# Substitutions in an antibody Fv against a uracil-DNA glycosylase-like protein

The starting antibody covers a charged surface made of a short helix, its flanking loops and a neighbouring basic segment. The helix presents acidic side chains next to a small hydrophobic patch. This surface belongs to a uracil-DNA glycosylase-like domain-containing protein from the Patescibacteria group. All structures and binding effects described here are computed, and none is measured.

Target sequence: MNKLLKLRDKIINEFYVKDWREVWFFPQFKNIKGVEKVKGYLGTDPIVFLSINPSYGSYPSPADIFYYENLQQQGFANAHLTDLFKVKIKNDEVDETLANKSELARAIKLLNEELEIIKPKLVVAVGKRHKKLYESVIGNKYPVYLIPHYSQRYNDNTKQKQFRSALRAVKVKYEKL

Starting design: VH: QVQLVQSGAEVKKPGSSVKVSCKASGGSFRNLIVSWVRQAPGQGLEWMGWIFLSSGQSNYAQKFQGRVIITADESSNTAYMELNSLKSEDTAVYYCAKLKVVRTSDEPGGFAFYIQIWGQGTMVTVSS VL: DIVLTQTPLSLPVSLGDQASISCRSSQSLLYSDGNSYLHWYLQKPGQSPKLLIYKASNRASGVPDRFSGSGSGTDFTLKISRVEAEDLGVYFCSQGTSDGPITFGAGTKLELK

Structure prediction before any mutation:
Amino acid sequence: MNKLLKLRDKIINEFYVKDWREVWFFPQFKNIKGVEKVKGYLGTDPIVFLSINPSYGSYPSPADIFYYENLQQQGFANAHLTDLFKVKIKNDEVDETLANKSELARAIKLLNEELEIIKPKLVVAVGKRHKKLYESVIGNKYPVYLIPHYSQRYNDNTKQKQFRSALRAVKVKYEKL
Amino acid sequence: QVQLVQSGAEVKKPGSSVKVSCKASGGSFRNLIVSWVRQAPGQGLEWMGWIFLSSGQSNYAQKFQGRVIITADESSNTAYMELNSLKSEDTAVYYCAKLKVVRTSDEPGGFAFYIQIWGQGTMVTVSS
Amino acid sequence: DIVLTQTPLSLPVSLGDQASISCRSSQSLLYSDGNSYLHWYLQKPGQSPKLLIYKASNRASGVPDRFSGSGSGTDFTLKISRVEAEDLGVYFCSQGTSDGPITFGAGTKLELK
Repeated sequence: MNKLLKLRDKIINEFYVKDWREVWFFPQFKNIKGVEKVKGYLGTDPIVFLSINPSYGSYPSPADIFYYENLQQQGFANAHLTDLFKVKIKNDEVDETLANKSELARAIKLLNEELEIIKPKLVVAVGKRHKKLYESVIGNKYPVYLIPHYSQRYNDNTKQKQFRSALRAVKVKYEKL
Repeated sequence: QVQLVQSGAEVKKPGSSVKVSCKASGGSFRNLIVSWVRQAPGQGLEWMGWIFLSSGQSNYAQKFQGRVIITADESSNTAYMELNSLKSEDTAVYYCAKLKVVRTSDEPGGFAFYIQIWGQGTMVTVSS
Repeated sequence: DIVLTQTPLSLPVSLGDQASISCRSSQSLLYSDGNSYLHWYLQKPGQSPKLLIYKASNRASGVPDRFSGSGSGTDFTLKISRVEAEDLGVYFCSQGTSDGPITFGAGTKLELK
């Protein structure tokens, strides 16, 4: 816990982001009905859910709530939730950020420090678009399992079932570790 | 929206150098990539190189390697292109431009670029 | 280096005509994501070039719908359904990836007969 908070302060200082307090690094989930147990960045179980970047726009979105409800329901309330880039990035600027070798290297260094604190048995990569990126960044140190991104799954019953099924598969795999 | 404003026209002698500036304003400059493209009178477009303003990461066209220096000053949101050992055939309008990046695959390094915004151009004339 | 060959190099038109400009790439510009990374710029007389079409068929902001781009792989076409006076100028196709230099076609001058 103290090491995670110190790393959070280091990340805030490195990025100088004014809207940082609106990202899920701040444990405001206890004030959101139906997802009160989700710890987010403060989760310390040895399972990490990793995305590329925090959502740009209003937090939490309906997609975020769908995600957190399903995590809580599947027993992942104390999982560590994080992103490769710790700042909000507009969707149409993500590719420039990934192409910036200096910014990517800094993000990878911070993520590795974060994962050394959590020591995960499993890293769940959220979003299949970035499979080879996740594998290149962390795949030789930690087992990686890819699932579909929740933002593509929250507004359609069939897609919701696909996401929930992917999470059940994660649960089965994690319990065998 | 980002706007690019370039330094004024220059007249140079053969063998000298020119340094053209390109100041970005009116938008977000995180991961801004500035490209340089020139156009000789009555001719087509010729890419010279690009630079990330924030990191100085750059790439040069092989034709200009060793003669062109592309630099950036992040604090002023300004990119620079310096062309050395000028010849009469270097007479051209020099454009700075903002690149847009699109990821083409999930492979590392799988990116495509296109020019989203052009500066107004800087005429450089090389004559004795 | 990927060579882009534009035809025709000069396209005389009357206002109201349909115009069609071709760009052929020496290598495929089709990537595994299903997109072709070929772009079009218009340079009006005395002006900087401006982005017209990106990724073969997507109109840039503020570009009228009389402009359309099509094609995939190595063969690409820009069409203007009804030419207006503001459309006159030089059209360039372009490509660029992290694997090589940004390159341009030689240009097609759209001009009045």

Antibody residues carry the prefix H: (heavy chain) or L: (light chain), and residues without a prefix belong to the target. Numbering is sequential along each chain. Each mutant is built on and compared with the working design, the best one so far.

At the outset, CDR-H1 meets E96, T97 and N100, while CDR-H2 lies against A99 to K101. CDR-H3 runs along the acidic D92, D95 and E96, covers the hydrophobic L98 and A99, and extends to H130 and K132.

## 1. H:N31Y

This mutant comes out behind the starting design in the prediction. In CDR-H1, H:N31 rests against E96 and T97 and hydrogen bonds to T97 and N100. With tyrosine, the antibody has no reliably modelled placement, so its contacts cannot be described. A large ring may fit poorly where a short amide sits close to the helix. The starting design remains the working design.

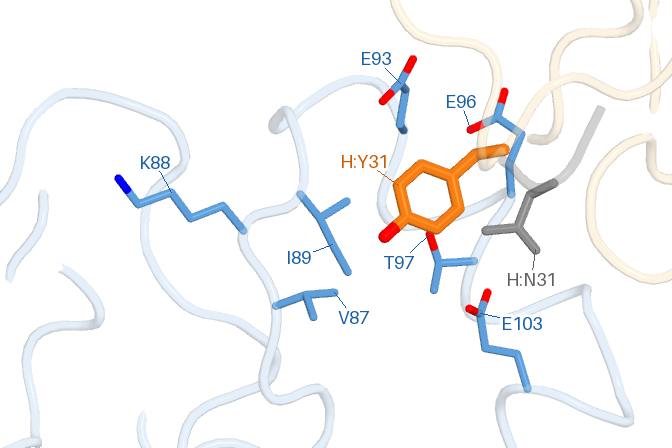
H:N31Y near target residues E93, E96 and T97, with the old side chain in gray, the new one in orange and the target's residues in blue. Here and below, any dashes link polar atoms that lie close in one sampled model; some don't hold up in repeat predictions, and the text doesn't count them.

## 2. H:S28F + H:N31T

Together, these CDR-H1 substitutions come out ahead in the prediction. H:S28 only grazes E93, whereas H:F28 lies against W20 and R21, whose indole ring and long side chain offer suitable surfaces for a phenyl group. H:T31 gives up the asparagine's hydrogen bonds to T97 and N100, bonds to E93 instead, and sits against E93 and E96.

Nearby, H:R30 now touches K18 and W20 and hydrogen bonds to the K18 backbone, while H:K100 loses its packing against E96 but keeps the salt bridge. The wider footprint plausibly explains the gain, although this mutant alone cannot apportion the credit. Both substitutions enter the working design.

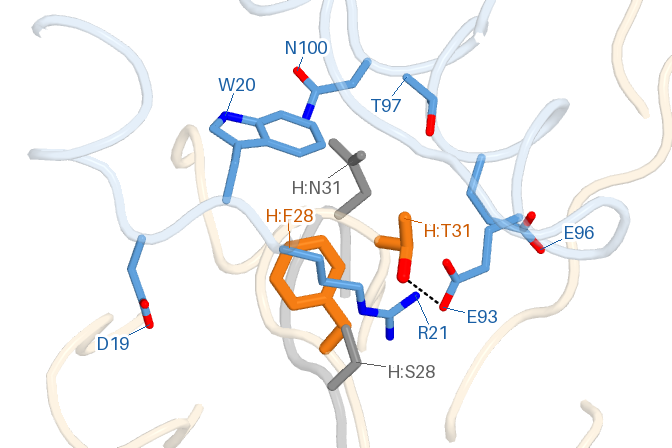
H:S28F and H:N31T with target residues W20, R21, E93, E96, T97 and N100.

## 3. H:S105D

The prediction puts this mutant about level with the working design. Neither serine nor aspartate at this CDR-H3 position makes a lasting contact with the target, so the added charge has no evident partner. H:R30 no longer packs against K18, with little apparent consequence. The serine stays.

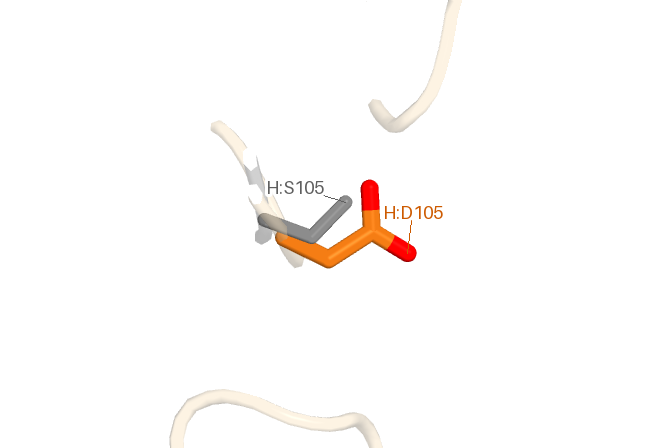
H:S105D, with no target residue close enough to be drawn.

## 4. H:T31Y + H:Q57E

This pair falls far behind in the prediction. H:Y31 loses the threonine's hydrogen bond to E93, reaches the K88 backbone instead, and lies against I89, E93 and T97. In CDR-H2, H:E57 keeps the glutamine's packing against K101 and its hydrogen bond to that backbone, but forms no salt bridge with the lysine.

Elsewhere, H:S55 gains a hydrogen bond to S102, but H:F28 leaves W20 and R21, and H:R30 loses its bond to K18. The bulky tyrosine may displace CDR-H1, though the glutamate could also contribute to the loss. Neither substitution is kept.

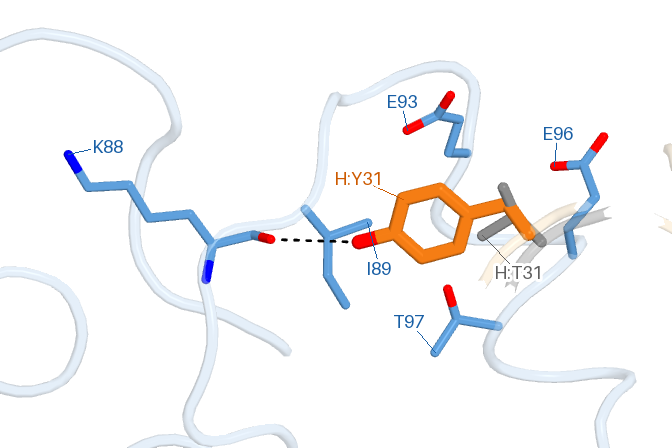
H:T31Y with target residues K88, I89, E93, E96 and T97.

## 5. H:F28S

Restoring the original serine leaves the mutant behind in the prediction. Packing against W20 and R21 gives way to a glancing contact with E93, and H:R30 lets go of K18 and W20. New packing between H:R103 and R129 does not make up the difference. Because H:T31 is still present, the comparison isolates a contribution from the phenylalanine, which probably holds this part of CDR-H1 against the target. H:F28 is retained.

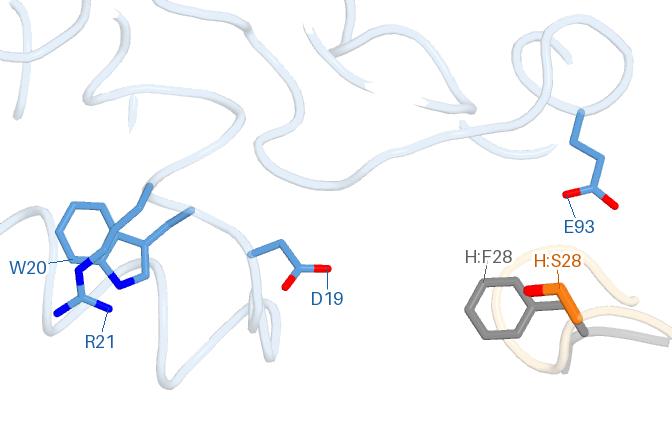
H:F28S with target residues D19, W20, R21 and E93.

## 6. H:F52S + H:K100H

In the prediction, this double mutant comes out far behind. In the working design, H:F52 of CDR-H2 covers A99 and N100, while H:K100 of CDR-H3 forms a salt bridge with E96 and hydrogen bonds to the D92 backbone. The mutant cannot be placed on the target with confidence. Serine offers little nonpolar surface, and histidine is shorter than lysine and mostly uncharged at neutral pH. Either change or both could be responsible, and both are discarded.

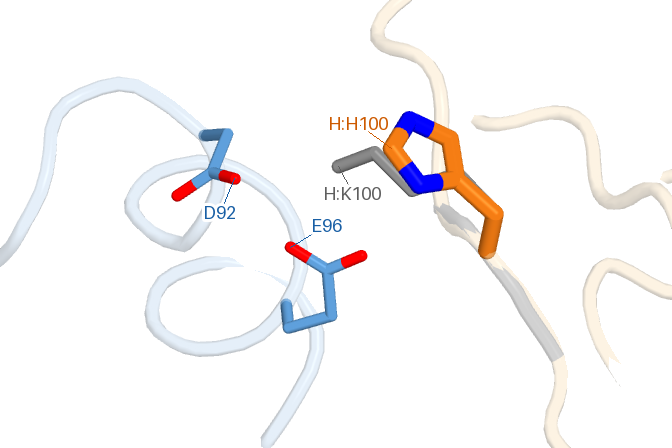
H:K100H, laid onto the earlier design's pose, with target residues D92 and E96.

## 7. H:V101T

Threonine at this CDR-H3 position comes out behind valine in the prediction. Both residues sit against D95 and E96 and hydrogen bond to E96 through their own backbone. The only contact lost is the packing of H:R30 on K18, which also disappears harmlessly in mutant 3, so the contacts do not explain the result. One possibility is that the new hydroxyl is partly buried without a partner. The working design keeps valine.

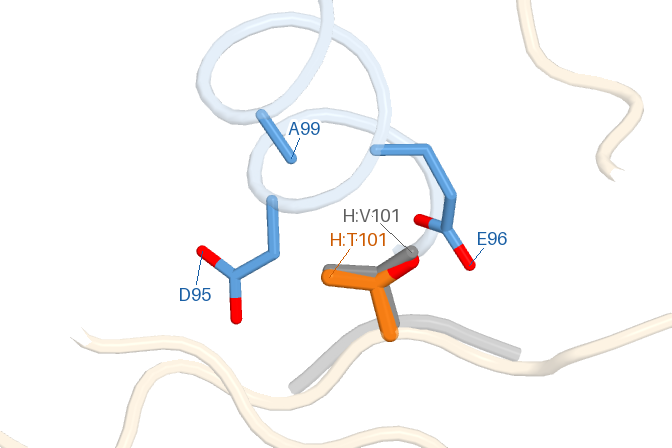
H:V101T with target residues D95, E96 and A99.

## 8. H:T31K

The lysine mutant lands far behind in the prediction. H:T31 hydrogen bonds to E93 and fits against E93 and E96, but with lysine no dependable binding geometry emerges. Although a positive charge might seem suited to these glutamates, the site may lack room for a long side chain, as the tyrosine mutants also suggest. H:T31 stays.

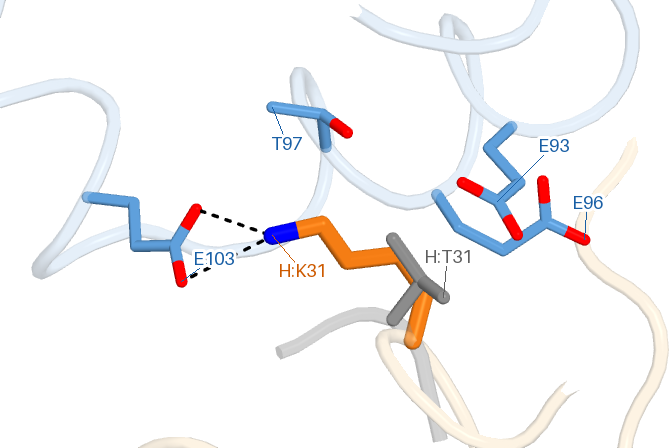
H:T31K with target residues E93, E96, T97 and E103.

## 9. H:R103Y

With this CDR-H3 substitution, the mutant comes out ahead in the prediction. H:R103 hydrogen bonds to H130 and, through its backbone, to D95. Tyrosine keeps the D95 bond, adds a backbone hydrogen bond to R129, and packs against R129 and H130 in place of the arginine's bond to the histidine. A neutral ring probably suits this basic segment better than another positive charge.

The neighbouring contacts also change. H:S105 bonds to the R129 backbone, H:D106 exchanges packing on K132 for a hydrogen bond from its own backbone, and H:P108 settles against K132. Farther away, H:R30 loses its packing on K18 and H:S55 loses a bond to N100. H:Y103 joins the working design.

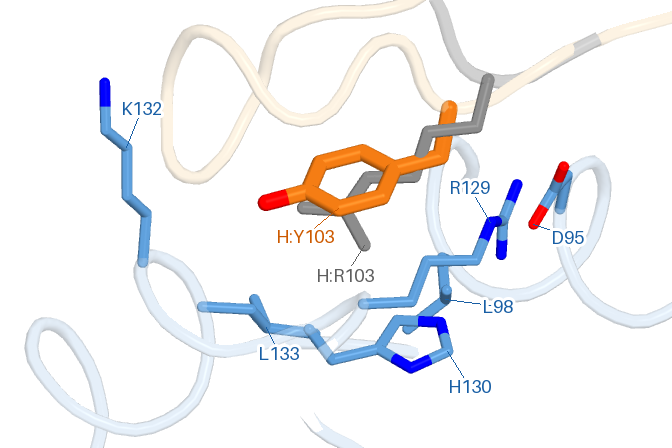
H:R103Y with target residues D95, L98, R129, H130, K132 and L133.

## 10. H:S105D

On the new working design, aspartate comes out ahead in the prediction. The serine's hydrogen bond to the R129 backbone is replaced by bonds to the backbone of K131 and K132, together with packing against H130 and K132. H:P108 loses its contact with K132.

K131 and K132 lie at the start of a helix, where exposed backbone NH groups and nearby positive charges should favor a carboxylate. The same substitution makes no clear difference in mutant 3, which differs only in having H:R103. The tyrosine therefore appears to bring this position within reach of the target. H:D105 is carried forward.

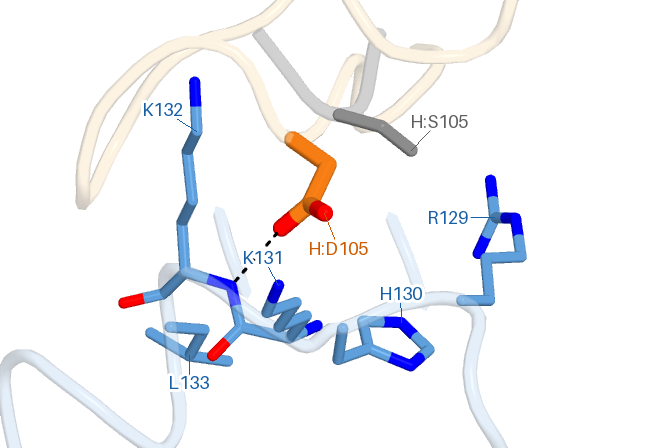
H:S105D with target residues R129, H130, K131, K132 and L133.

## 11. H:F28S

This time the return to serine comes out roughly even in the prediction. H:F28 now packs only against R21, and serine again just brushes E93. Unlike in mutant 5, no other contacts are lost. The ring may matter less once CDR-H3 is better seated on the basic segment. With no gain from the change, the working design keeps H:F28.

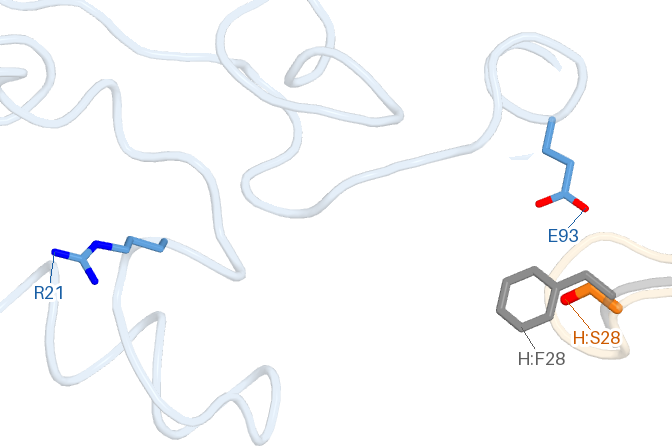
H:F28S with target residues R21 and E93.

## 12. H:I33N + L:S32Q

The prediction places this mutant far behind the working design. H:I33 in CDR-H1 makes only marginal contact with E96, and asparagine makes no persistent contact at all. In CDR-L1, glutamine turns the slight contact of L:S32 with K132 into a hydrogen bond, and H:D105 gains a bond to the L133 backbone.

These contacts do not account for so large a loss. The isoleucine might support the surrounding loops, but the two substitutions are not tested separately. Neither is adopted.

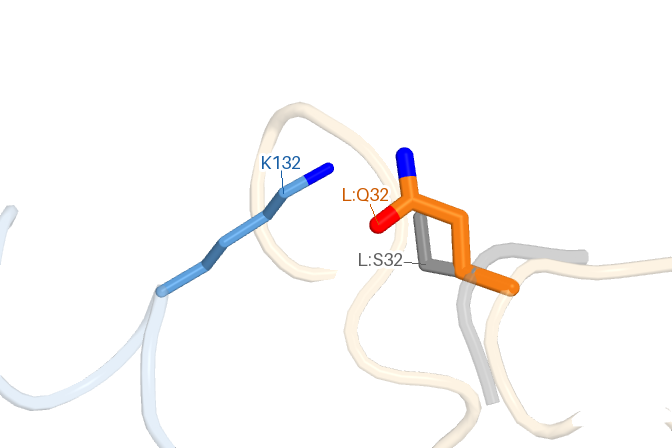
L:S32Q with target residue K132.

## 13. H:G110S

Serine here comes out behind in the prediction. Neither it nor the glycine touches the target consistently, yet H:D105 loses its hydrogen bond to the K131 backbone and H:F28 leaves R21. Glycine allows backbone angles that are costly for other residues, so the substitution may act indirectly through the shape of CDR-H3. H:G110 is retained.

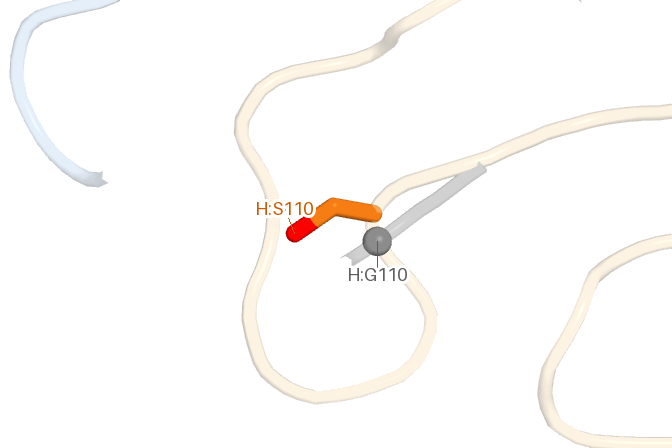
H:G110S, with no target residue near enough to be shown.

## 14. H:S55K

This CDR-H2 mutant is neither clearly ahead nor behind in the prediction. Serine and lysine both only skim N100 and S102. The position seems to lie at the rim of the interface, where a long charged side chain can remain in solvent. The working design is unchanged.

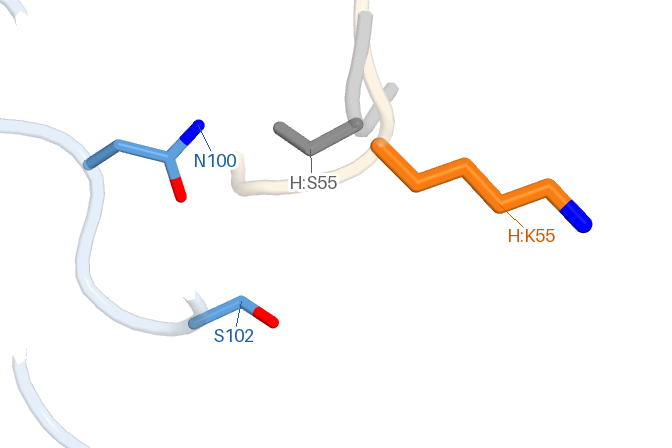
H:S55K with target residues N100 and S102.

## 15. H:T31Y

As a single substitution, tyrosine comes out behind threonine in the prediction. It lies against E93 and T97, but loses the hydrogen bond to E93 and the packing against E96. H:F28 also comes away from R21. As in mutant 4, a large residue here appears to disturb the fit of CDR-H1. The threonine is kept.

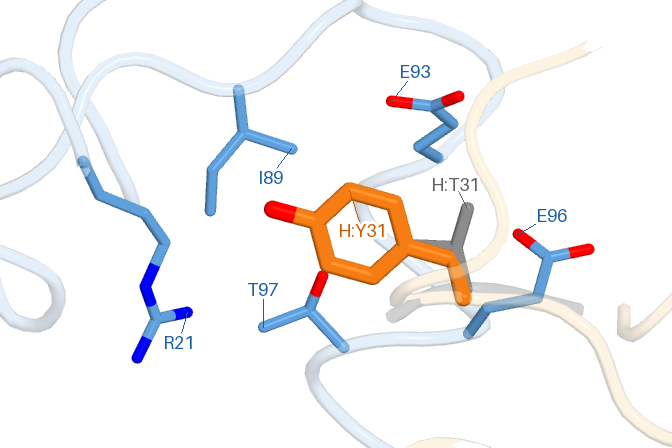
H:T31Y with target residues R21, I89, E93, E96 and T97.

## 16. H:F111M

Methionine at this CDR-H3 position puts the mutant far behind in the prediction. It packs against L98 and A99 just as phenylalanine does, and H:V101 gains contact with A99, so the contacts alone do not explain the drop. A rigid, flat ring may cover the hydrophobic patch or brace the loop better than a flexible chain. H:F111 stays.

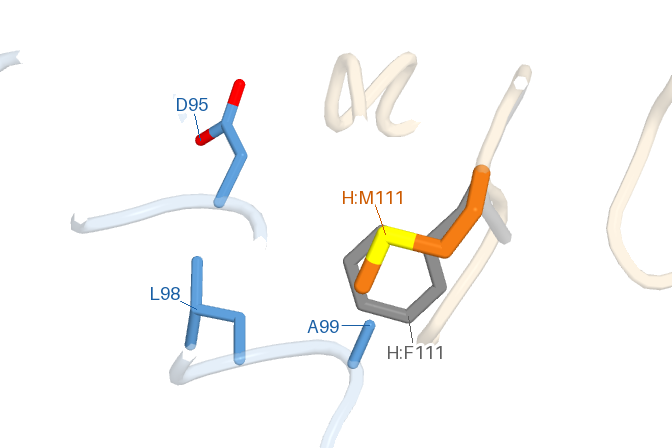
H:F111M with target residues D95, L98 and A99.

## The final design and what the target favors

The best design overall is mutant 10, which carries H:S28F + H:N31T + H:R103Y + H:S105D. It comes out far ahead of the starting design in the prediction, and its interface is modelled with confidence.

Final design: VH: QVQLVQSGAEVKKPGSSVKVSCKASGGFFRTLIVSWVRQAPGQGLEWMGWIFLSSGQSNYAQKFQGRVIITADESSNTAYMELNSLKSEDTAVYYCAKLKVVYTDDEPGGFAFYIQIWGQGTMVTVSS VL: DIVLTQTPLSLPVSLGDQASISCRSSQSLLYSDGNSYLHWYLQKPGQSPKLLIYKASNRASGVPDRFSGSGSGTDFTLKISRVEAEDLGVYFCSQGTSDGPITFGAGTKLELK

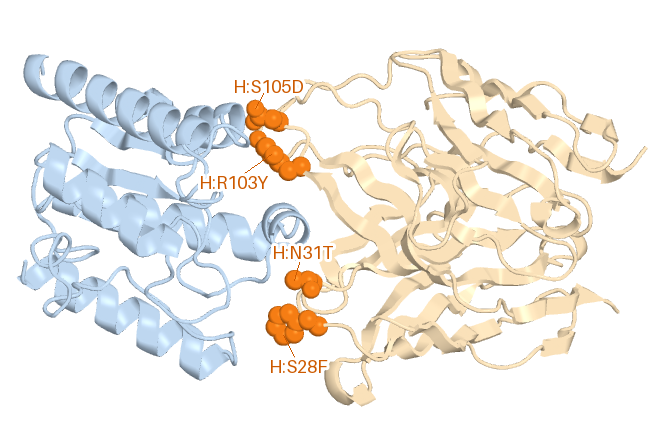
The whole final complex, with the target in pale blue, the binder in pale orange and the side chains that differ from the start as orange spheres.

On the central helix, the predictions favor an aromatic H:F111 over L98 and A99 and a nonpolar H:V101 against D95 and E96. A compact polar residue such as H:T31 suits the site beside E93 and E96. H:F52 on A99 and N100 and the salt bridge from H:K100 to E96 also look worth preserving, although they are only tested together.

At the basic segment, the predictions favor a neutral aromatic residue at H:103. In the final model this tyrosine packs against D95, L98 and H130 and hydrogen bonds to the L133 backbone. With it in place, aspartate is favored at H:105, facing the backbone of K131 and K132. At the periphery, H:F28 near R21 helps before these CDR-H3 changes but matters little afterwards, and H:55 accepts serine or lysine.

The predictions argue against large or long side chains at H:31, a polar replacement for H:V101, methionine in place of H:F111, and serine in place of H:G110. They also disfavor H:I33N + L:S32Q, a reminder that extra hydrogen bonds need not improve predicted binding to this surface.